Client: A proline on one of my target's loops sits tucked against a small helical binder. The target is an FMN-dependent NADH:quinone oxidoreductase from Pseudonocardiaceae, and the binder has 91 residues.

Target sequence: MTLLRIDTSVRRQGSVSRELADVFADAWPEEEIVRRDLTACPDLHATWQDAVAAGFLPEEQRTPAMRAAKAAATELADEALAAREIAVAAPLYNFGAPATLKSWIDLLITDPRFDPRHTPQGQALAGVPVTLLIARGGGYRPGTPREGWDHATPYLRRIFGDLFGAEVTVIAAELTAVEFDPSMAALRPQAAASRAEARSTAATVAAQHAARRGRERVLVEPSGNRR

Starting binder: SQEEMNEQAIKGLLAQIQELLKEDLDDEEKAQEVLNASEHLFLVVNKESFEKFMAFRRSLSSGMSAKEKIKKLKKYIVKWAKENGYDVSGF

Folding the sequences together gives this model.
């Protein structure tokens, strides 16, 4: 059983989305965590272009770059399909999902197992818990001036929930720009409250999922012997 | 509560703007810092106040000196704060 942890934040220090993912992943043994940091991947957009081009050609006509791109797409798809759960840690960049996360999603879809045109009866992640751990630099709550300006969360719910069939949970911390924007200094208490609530929710959801996994292990092994 | 948190944020941002106005900063830097803090203030208040502030911000001409922008910003913030029952004695 593995947790696939996707990190996307370009910040290695002071990243709230990475922090929330740390809190969530604490319910997993380290050896059961598959880490995919999209900031450390080769150029995912160029890989996607080669993978798409390969799809238009018979295997024997593909270039070495196209074969490598298809192999890379297969590896990412294999990771996702082997996971018991997936955690996606993402900041909002310019009101949307990070470009690397979009490229990762596009690359997954080049694999027939994630392509809706090839899986009409089944969704690739049917019944898989996917936890979105979102850091929002500003405030986007209902009733605030930027209500509806978060274009990342609805998009990711569409992809993972509607297209892939996952059980999506969203956990968000707001006002995270206080970490680097001095004009928000007076908002530090509000940001701390939002972060603390998001951390608490991440821990609670992770514990609930761990308890569910423990019950499923007992049900799958009715003889009472653990392996 | 959220109402208490919002009120604390408004008072904190008003105090922050007051301190920025007193600081020994380059005029261009001060104008920008006051604009940034003011935007965060109205993002906490409500959509109508935020839209009015953004319209005011757009009215600041590109040829206007930083000193004049600061004067107009201060006047706008003090007027808004008075009208909404906040203490302006420190401005």
């Amino acid at each position: 059983m593995t947790l696939l942890r996707i990190d996307t934040s370009v910040r290695r220090q002071g990243s709230v989305s990475r922090e929330l993912a740390d809190v969530f992943a604490d319910a997993w043994p380290e050896e059961e965590i598959v880490r995919r940091d999209l900031t450390a991947c080769p150029d995912l957009h160029a890989t996607w272009q080669d993978a798409v081009a390969a799809g238009f050609l018979p295997e024997e006509q593909r270039t070495p770059a196209m074969r490598a791109a298809k192999a890379a797409a297969t590896e990412l798809a294999d990771e996702a399909l082997a996971a018991r759960e997936i955690a996606v840690a993402a900041p909002l960049y310019n009101f949307g999902a990070p470009a690397t996360l979009k490229s990762w999603i596009d690359l997954l879809i080049t694999d027939p197992r994630f392509d809706p045109r090839h899986t009409p009866q089944g969704q690739a992640l049917a019944g898989v818990p996917v936890t979105l751990l979102i850091a929002r630099g500003g405030g986007y709550r209902p009733g605030t001036p930027r209500e509806g300006w978060d274009h990342a969360t609805p998009y990711l719910r569409r992809i993972f929930g509607d297209l892939f069939g996952a059980e999506v949970t969203v956990i968000a911390a707001e006002l995270t720009a206080v970490e680097f924007d001095p004009s928000m200094a007076a908002l530090r208490p509000q940001a701390a409250a939002s972060r603390a609530e998001a951390r608490s929710t991440a821990a609670t959801v992770a514990a609930q999922h761990a308890a569910r996994r423990g019950r499923e292990r007992v049900l799958v092994e009715p003889s009472g012997n653990r392996r | 509560s959220q109402e208490e948190m919002n009120e604390q944020a408004i008072k904190g941002l008003l105090a922050q703007i007051q301190e920025l106005l007193k600081e020994d900063l380059d005029d261009e830097e001060k104008a920008q810092e006051v604009l940034n803090a003011s935007e965060h203030l109205f993002l906490v208040v409500n959509k109508e106040s935020f839209e009015k502030f953004m319209a005011f911000r757009r009215s600041l001409s590109s040829g206007m000196s930083a000193k004049e922008k600061i004067k107009k910003l201060k006047k706008y913030i003090v007027k808004w704060a008075k009208e909404n029952g906040y203490d302006v004695s420190g401005f």

Consultant: That is the target's Pro145, met by the binder's Leu43, Lys47 and Phe50. The binder's first helix lies along the target's Ala186, Leu187 and Gln190, while its second reaches Ser183 and Met184. All the structures and effects here come from computation, with no experimental test behind them.

Client: What happens with alanine 37 to serine, in the binder's second helix?

Consultant: Ala37 only grazes the target's Ser183. The mutation is predicted to improve binding, so this variant becomes the parent, the design to beat. The new hydroxyl hydrogen-bonds to the Ser183 backbone, and the binder shifts: its Gln2 and Asn6 bond to the target's Gln190, and its Val44 backbone to Arg141, while Ala9 and Leu13 lose their packing. The benefit may come from this repositioning as much as from the serine's own bond.

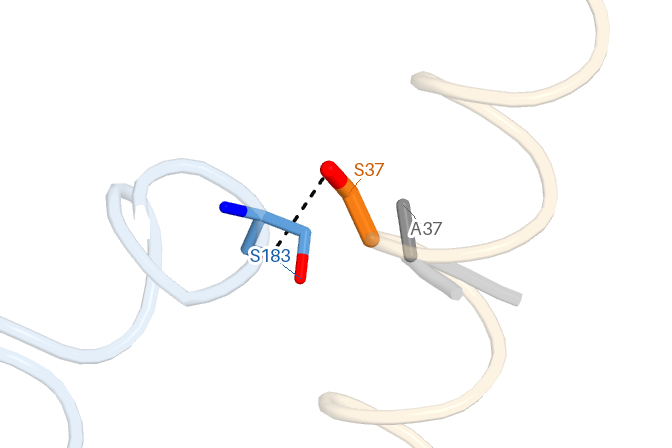
Alanine 37 to serine beside Ser183, with the old side chain gray, the new one orange and the target's residues blue. Only one of the repeated predictions is pictured each time, with dashes for its possible hydrogen bonds; the text follows the consensus of the predictions, so the two can differ.

Client: And histidine 40 to threonine, one turn along?

Consultant: His40 hydrogen-bonds to the target's Ser183 and rests against Ser183 and Met184. Affinity is expected to stay about the same, and the parent stands. Threonine preserves those contacts, although the binder's Gln2 and Ser37 lose hydrogen bonds. A ring seems unnecessary here.

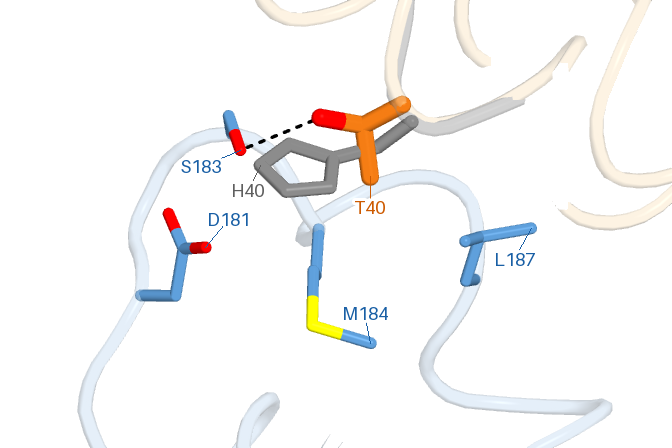
Histidine 40 to threonine, with the target's Asp181, Ser183, Met184 and Leu187.

Client: How about asparagine 36 to histidine with leucine 43 to valine?

Consultant: Both are in the second helix, where Asn36 brushes the target's Ser183 and Leu43 sits against Pro145. This variant is predicted to impair binding severely. His36 remains peripheral, and Val43 only skims the proline's loop. The shorter side chain probably cannot cover the proline's nonpolar ring, though the histidine may contribute too.

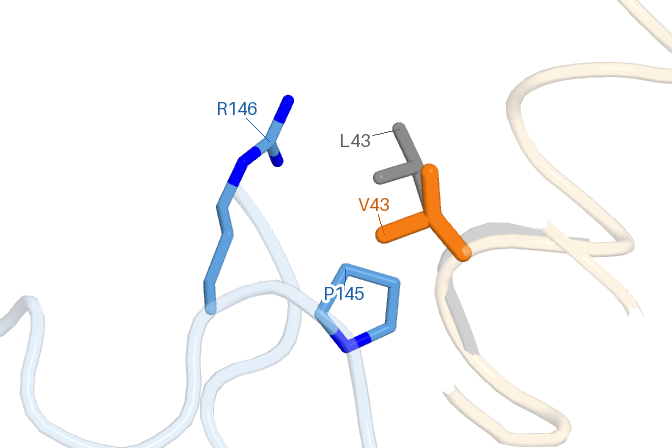
Leucine 43 to valine, with the target's Pro145 and Arg146.

Client: What about methionine 5 to asparagine with valine 44 to lysine?

Consultant: Met5, in the first helix, leans on the target's Gln190 and bonds to it through its backbone. Val44 nestles against Leu175 and Leu187, with its backbone bonded to Arg141. Together the mutations are expected to reduce affinity sharply. No reliable bound arrangement emerges, so new contacts cannot be read. Both swap nonpolar side chains for polar ones, and a charge between leucines would plausibly be costly, but either could be responsible.

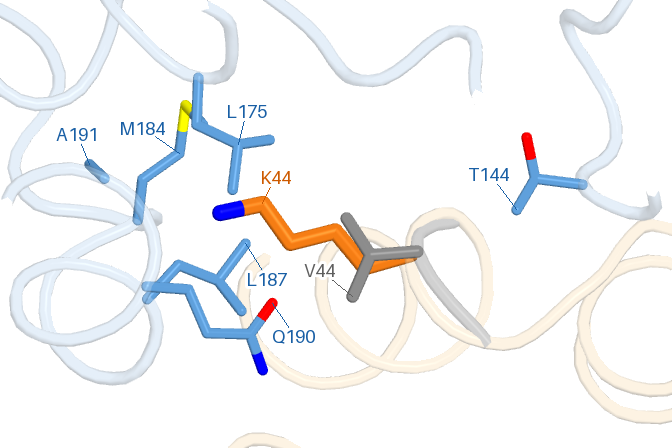
Valine 44 to lysine, laid onto the parent's pose, with the target's Thr144, Leu175, Met184, Leu187, Gln190 and Ala191.

Client: What does leucine 43 to phenylalanine do?

Consultant: It replaces the leucine lying on the target's Pro145, and is predicted to impair binding greatly. Phe43 touches both Pro145 and Arg146, but the binder's Lys47 leaves Thr144 and its Gln2 loses the bond to Gln190. The rigid ring may fit this loop less comfortably than leucine's branched tip.

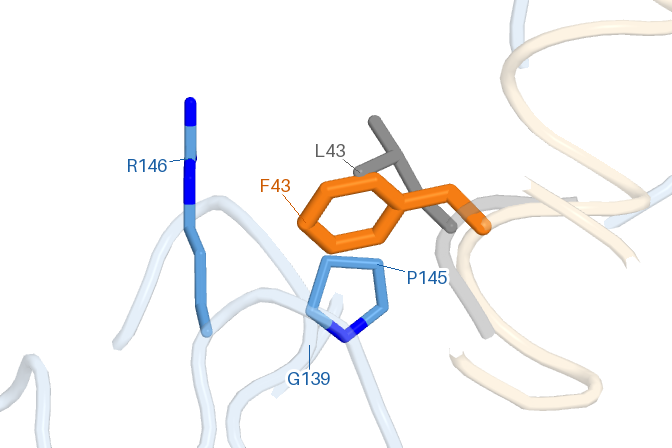
Leucine 43 to phenylalanine, with the target's Gly139, Pro145 and Arg146.

Client: And histidine 40 to glutamine with tyrosine 76 to phenylalanine?

Consultant: His40 still holds the target's Ser183 and Met184, while Tyr76, in the fourth helix, has no lasting target contact. The pair is expected to enhance affinity and is carried forward in the new parent. Gln40 keeps the histidine's contacts, and Phe76 stays off the interface. The binder's Ala9 regains Gln190, Leu13 regains Ala186, and Asn6 switches its bond from Gln190 to Arg141, while Gln2 loses its bonds to both. A better-seated first helix may explain the gain, though neither mutation can take sole credit.

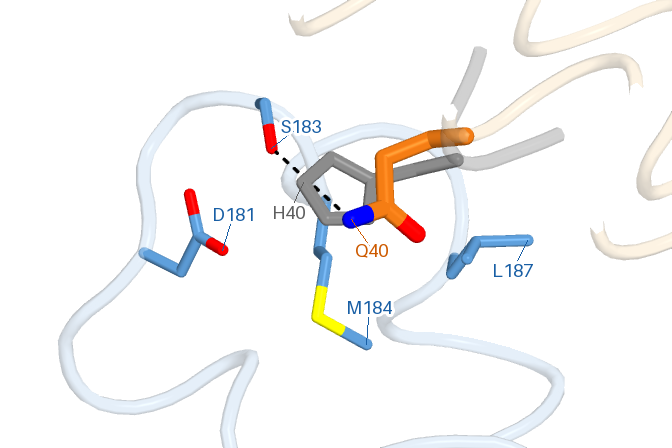
Histidine 40 to glutamine, with the target's Asp181, Ser183, Met184 and Leu187.

Client: What of valine 88 to threonine?

Consultant: Val88 lies in a binder loop with no steady hold on the target. Binding is predicted to be essentially unchanged, so the parent stays. Thr88 is similar in shape and also makes no lasting contact, which probably explains the indifference.

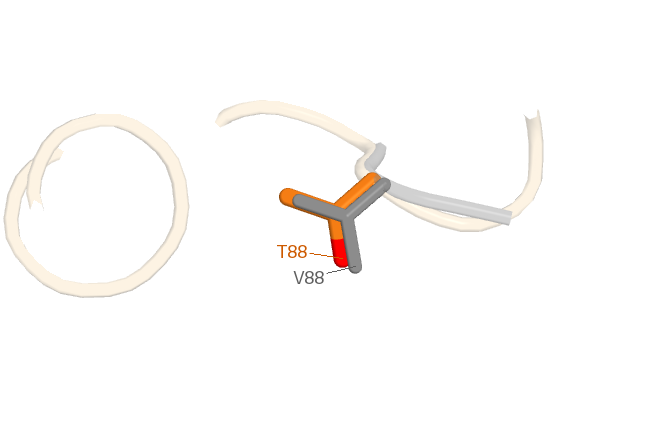
Valine 88 to threonine, with no target residue close enough to draw.

Client: How does asparagine 6 to aspartate fare with serine 61 to glycine?

Consultant: Asn6 hydrogen-bonds to the target's Arg141, and Ser61 is in a loop outside the interface. This variant is predicted to improve binding and takes over as parent. Asp6 forms a salt bridge with Arg141, while the binder's Val44 comes off Leu187. Adding a complementary charge with almost no change in shape is the likeliest reason, although Gly61, still out of contact, could help indirectly.

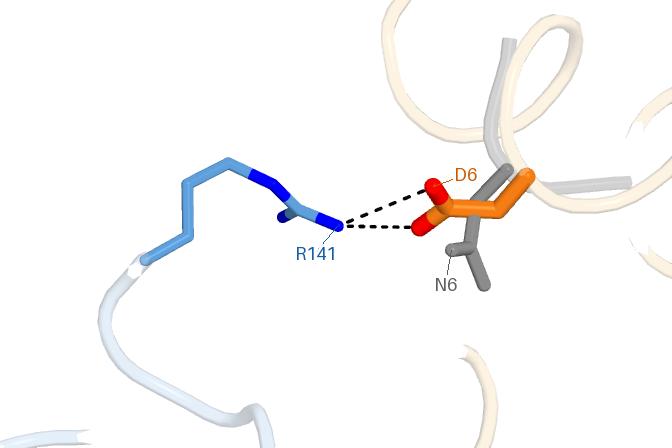
Asparagine 6 to aspartate, with the target's Arg141.

Client: And glutamate 33 to alanine with valine 45 to alanine?

Consultant: In the second helix, Glu33 has no consistent partner and Val45 just reaches the target's Gly143. Trimming both is expected to reduce affinity. The alanines add next to nothing, but the first helix rearranges: Asp6 trades its Arg141 salt bridge for a hydrogen bond to Gln190, Gln2 and Ala9 lose packing, and Met5 gains Pro189 and Ala193. The lost bridge may matter, though the contacts don't show why these mutations disturb it.

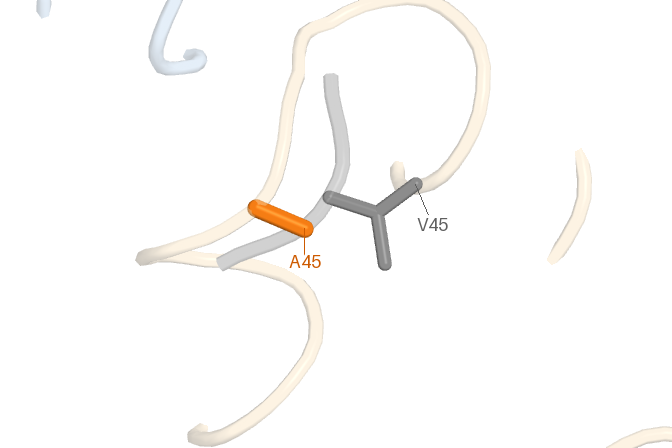
Valine 45 to alanine, with no target residue close enough to draw.

Client: What about glutamine 2 to aspartate with glutamine 8 to threonine?

Consultant: Near the start of the first helix, Gln2 rests on the target's Arg141, and Gln8 glances off Gln190. The combination is predicted to impair binding. Asp2 keeps the packing and adds a salt bridge to Arg141, while Thr8 stays marginal. Perhaps a second acid competes with Asp6 for the arginine, though the threonine could also play a part.

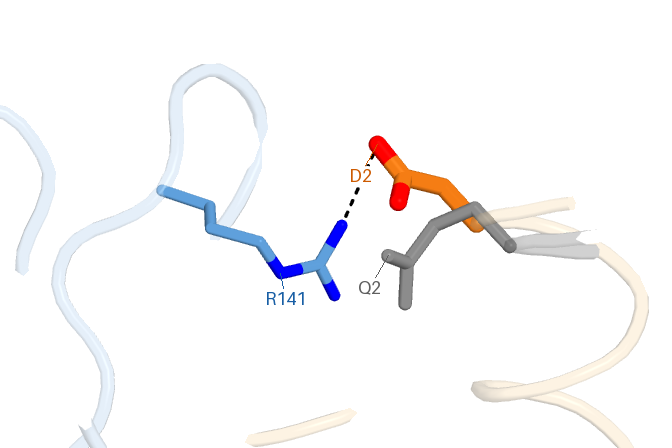
Glutamine 2 to aspartate, with the target's Arg141.

Client: And alanine 9 to phenylalanine with leucine 43 to phenylalanine?

Consultant: Ala9 fits against the target's Gln190, and Leu43 now covers Pro145 and Arg146. This variant is expected to reduce affinity drastically, and its placement is too uncertain to describe. Phe43 already fares badly alone in an earlier parent, so the result says little about Phe9.

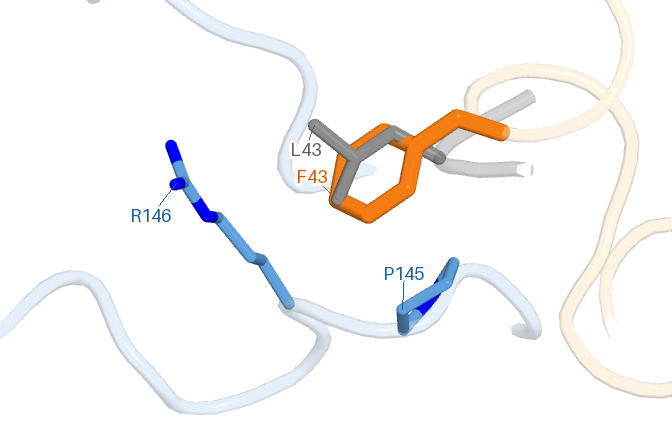
Leucine 43 to phenylalanine, with the target's Pro145 and Arg146.

Client: What does glutamine 2 to aspartate do by itself?

Consultant: The parent's Gln2 lies against the target's Arg141. Alone, the mutation is predicted to impair binding heavily, more than it does alongside Thr8. Asp2 again forms the salt bridge, but this time without the packing. Crowding negative charges near Asp6 could account for both setbacks, with the lost packing perhaps deepening this one. A new salt bridge need not be a net gain.

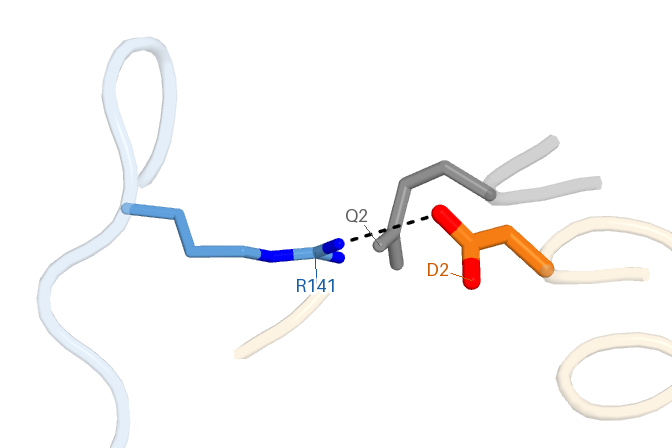
Glutamine 2 to aspartate, with the target's Arg141.

Client: How about glutamate 23 to alanine?

Consultant: Glu23 is in the loop after the binder's first helix and makes no stable target contact. No appreciable change in affinity is expected, and the parent is retained. Ala23 makes none either, so this charge appears dispensable.

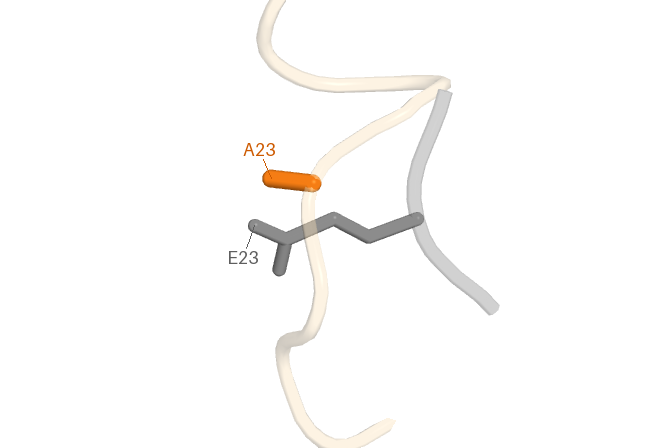
Glutamate 23 to alanine, with no target residue close enough to draw.

Client: And alanine 9 to tryptophan with serine 37 to glutamine?

Consultant: Ala9 sits against the target's Gln190, while Ser37 by now only brushes Ser183. The pair is predicted to impair binding profoundly, leaving no trustworthy model of the complex. Both mutations enlarge small side chains facing the target and may force the partners apart, but their effects cannot be separated.

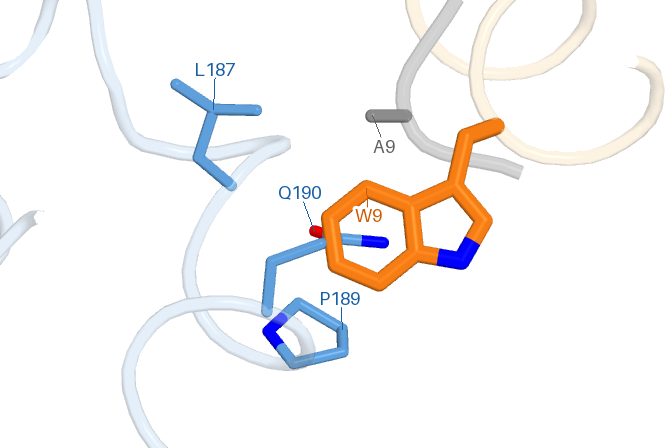
Alanine 9 to tryptophan, laid onto the parent's pose, with the target's Leu187, Pro189 and Gln190.

Client: What about alanine 9 to valine with phenylalanine 50 to methionine?

Consultant: Ala9 meets the target's Gln190, and Phe50, in the third helix, meets Pro145. These mutations are expected to reduce affinity greatly. Each replacement keeps its partner, yet the binder's Met5 loses its backbone bond to Gln190 and Leu43 slips off Pro145. Valine may be too bulky, or methionine may support the proline less well than an aromatic ring does.

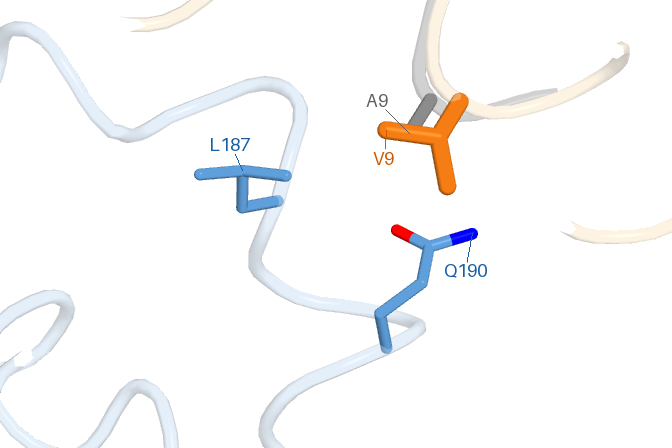
Alanine 9 to valine, with the target's Leu187 and Gln190.

Client: And asparagine 36 to threonine with leucine 43 to tryptophan?

Consultant: Asn36 skims the target's Ser183, and Leu43 lies across Pro145 and Arg146. The variant is predicted to impair binding, though less severely than the others at position 43. Thr36 stays peripheral, while Trp43 keeps leucine's partners and reaches the target's Trp149. However, the binder's Asp6 loses its salt bridge, and Ala9 and Leu13 lose Gln190 and Leu187 respectively. The extra reach may partly offset a disturbed first helix, with threonine's role unresolved.

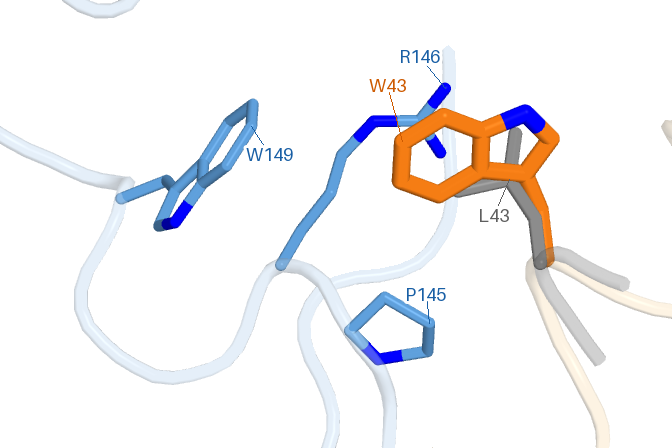
Leucine 43 to tryptophan, with the target's Pro145, Arg146 and Trp149.

Client: Which design comes out best overall?

Consultant: The parent carrying Asp6, Ser37, Gln40, Gly61 and Phe76. It is predicted to improve binding greatly over the start, and its interface is modelled with confidence.

Final binder: SQEEMDEQAIKGLLAQIQELLKEDLDDEEKAQEVLNSSEQLFLVVNKESFEKFMAFRRSLGSGMSAKEKIKKLKKFIVKWAKENGYDVSGF

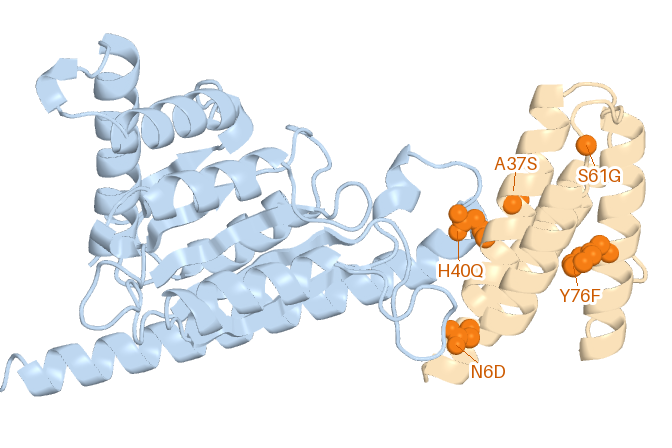
The whole final complex, with the target pale blue, the binder pale orange and the side chains that differ from the start as orange spheres.

Client: So what does this target want from a binder?

Consultant: The predictions favor nonpolar cover for the target's Pro145, from leucine at binder position 43 and probably phenylalanine at 50. At the target's Arg141, they favor one acid, Asp6, with neutral Gln2 beside it. Along the target's helix, the binder's Met5 and small Ala9 meet Gln190, Leu13 covers Ala186 and Leu187, and Gln16 bonds to the backbone of Ser183 and Ala186. Facing the target's Ser183 and Met184, small Ser37 and an uncharged polar residue at 40, such as glutamine, suit the site.

They disfavor a second acid at binder position 2, and valine or aromatic rings at 43. Enlarging position 9, or making positions 5 and 44 polar, also looks risky, although that evidence comes only from paired mutations.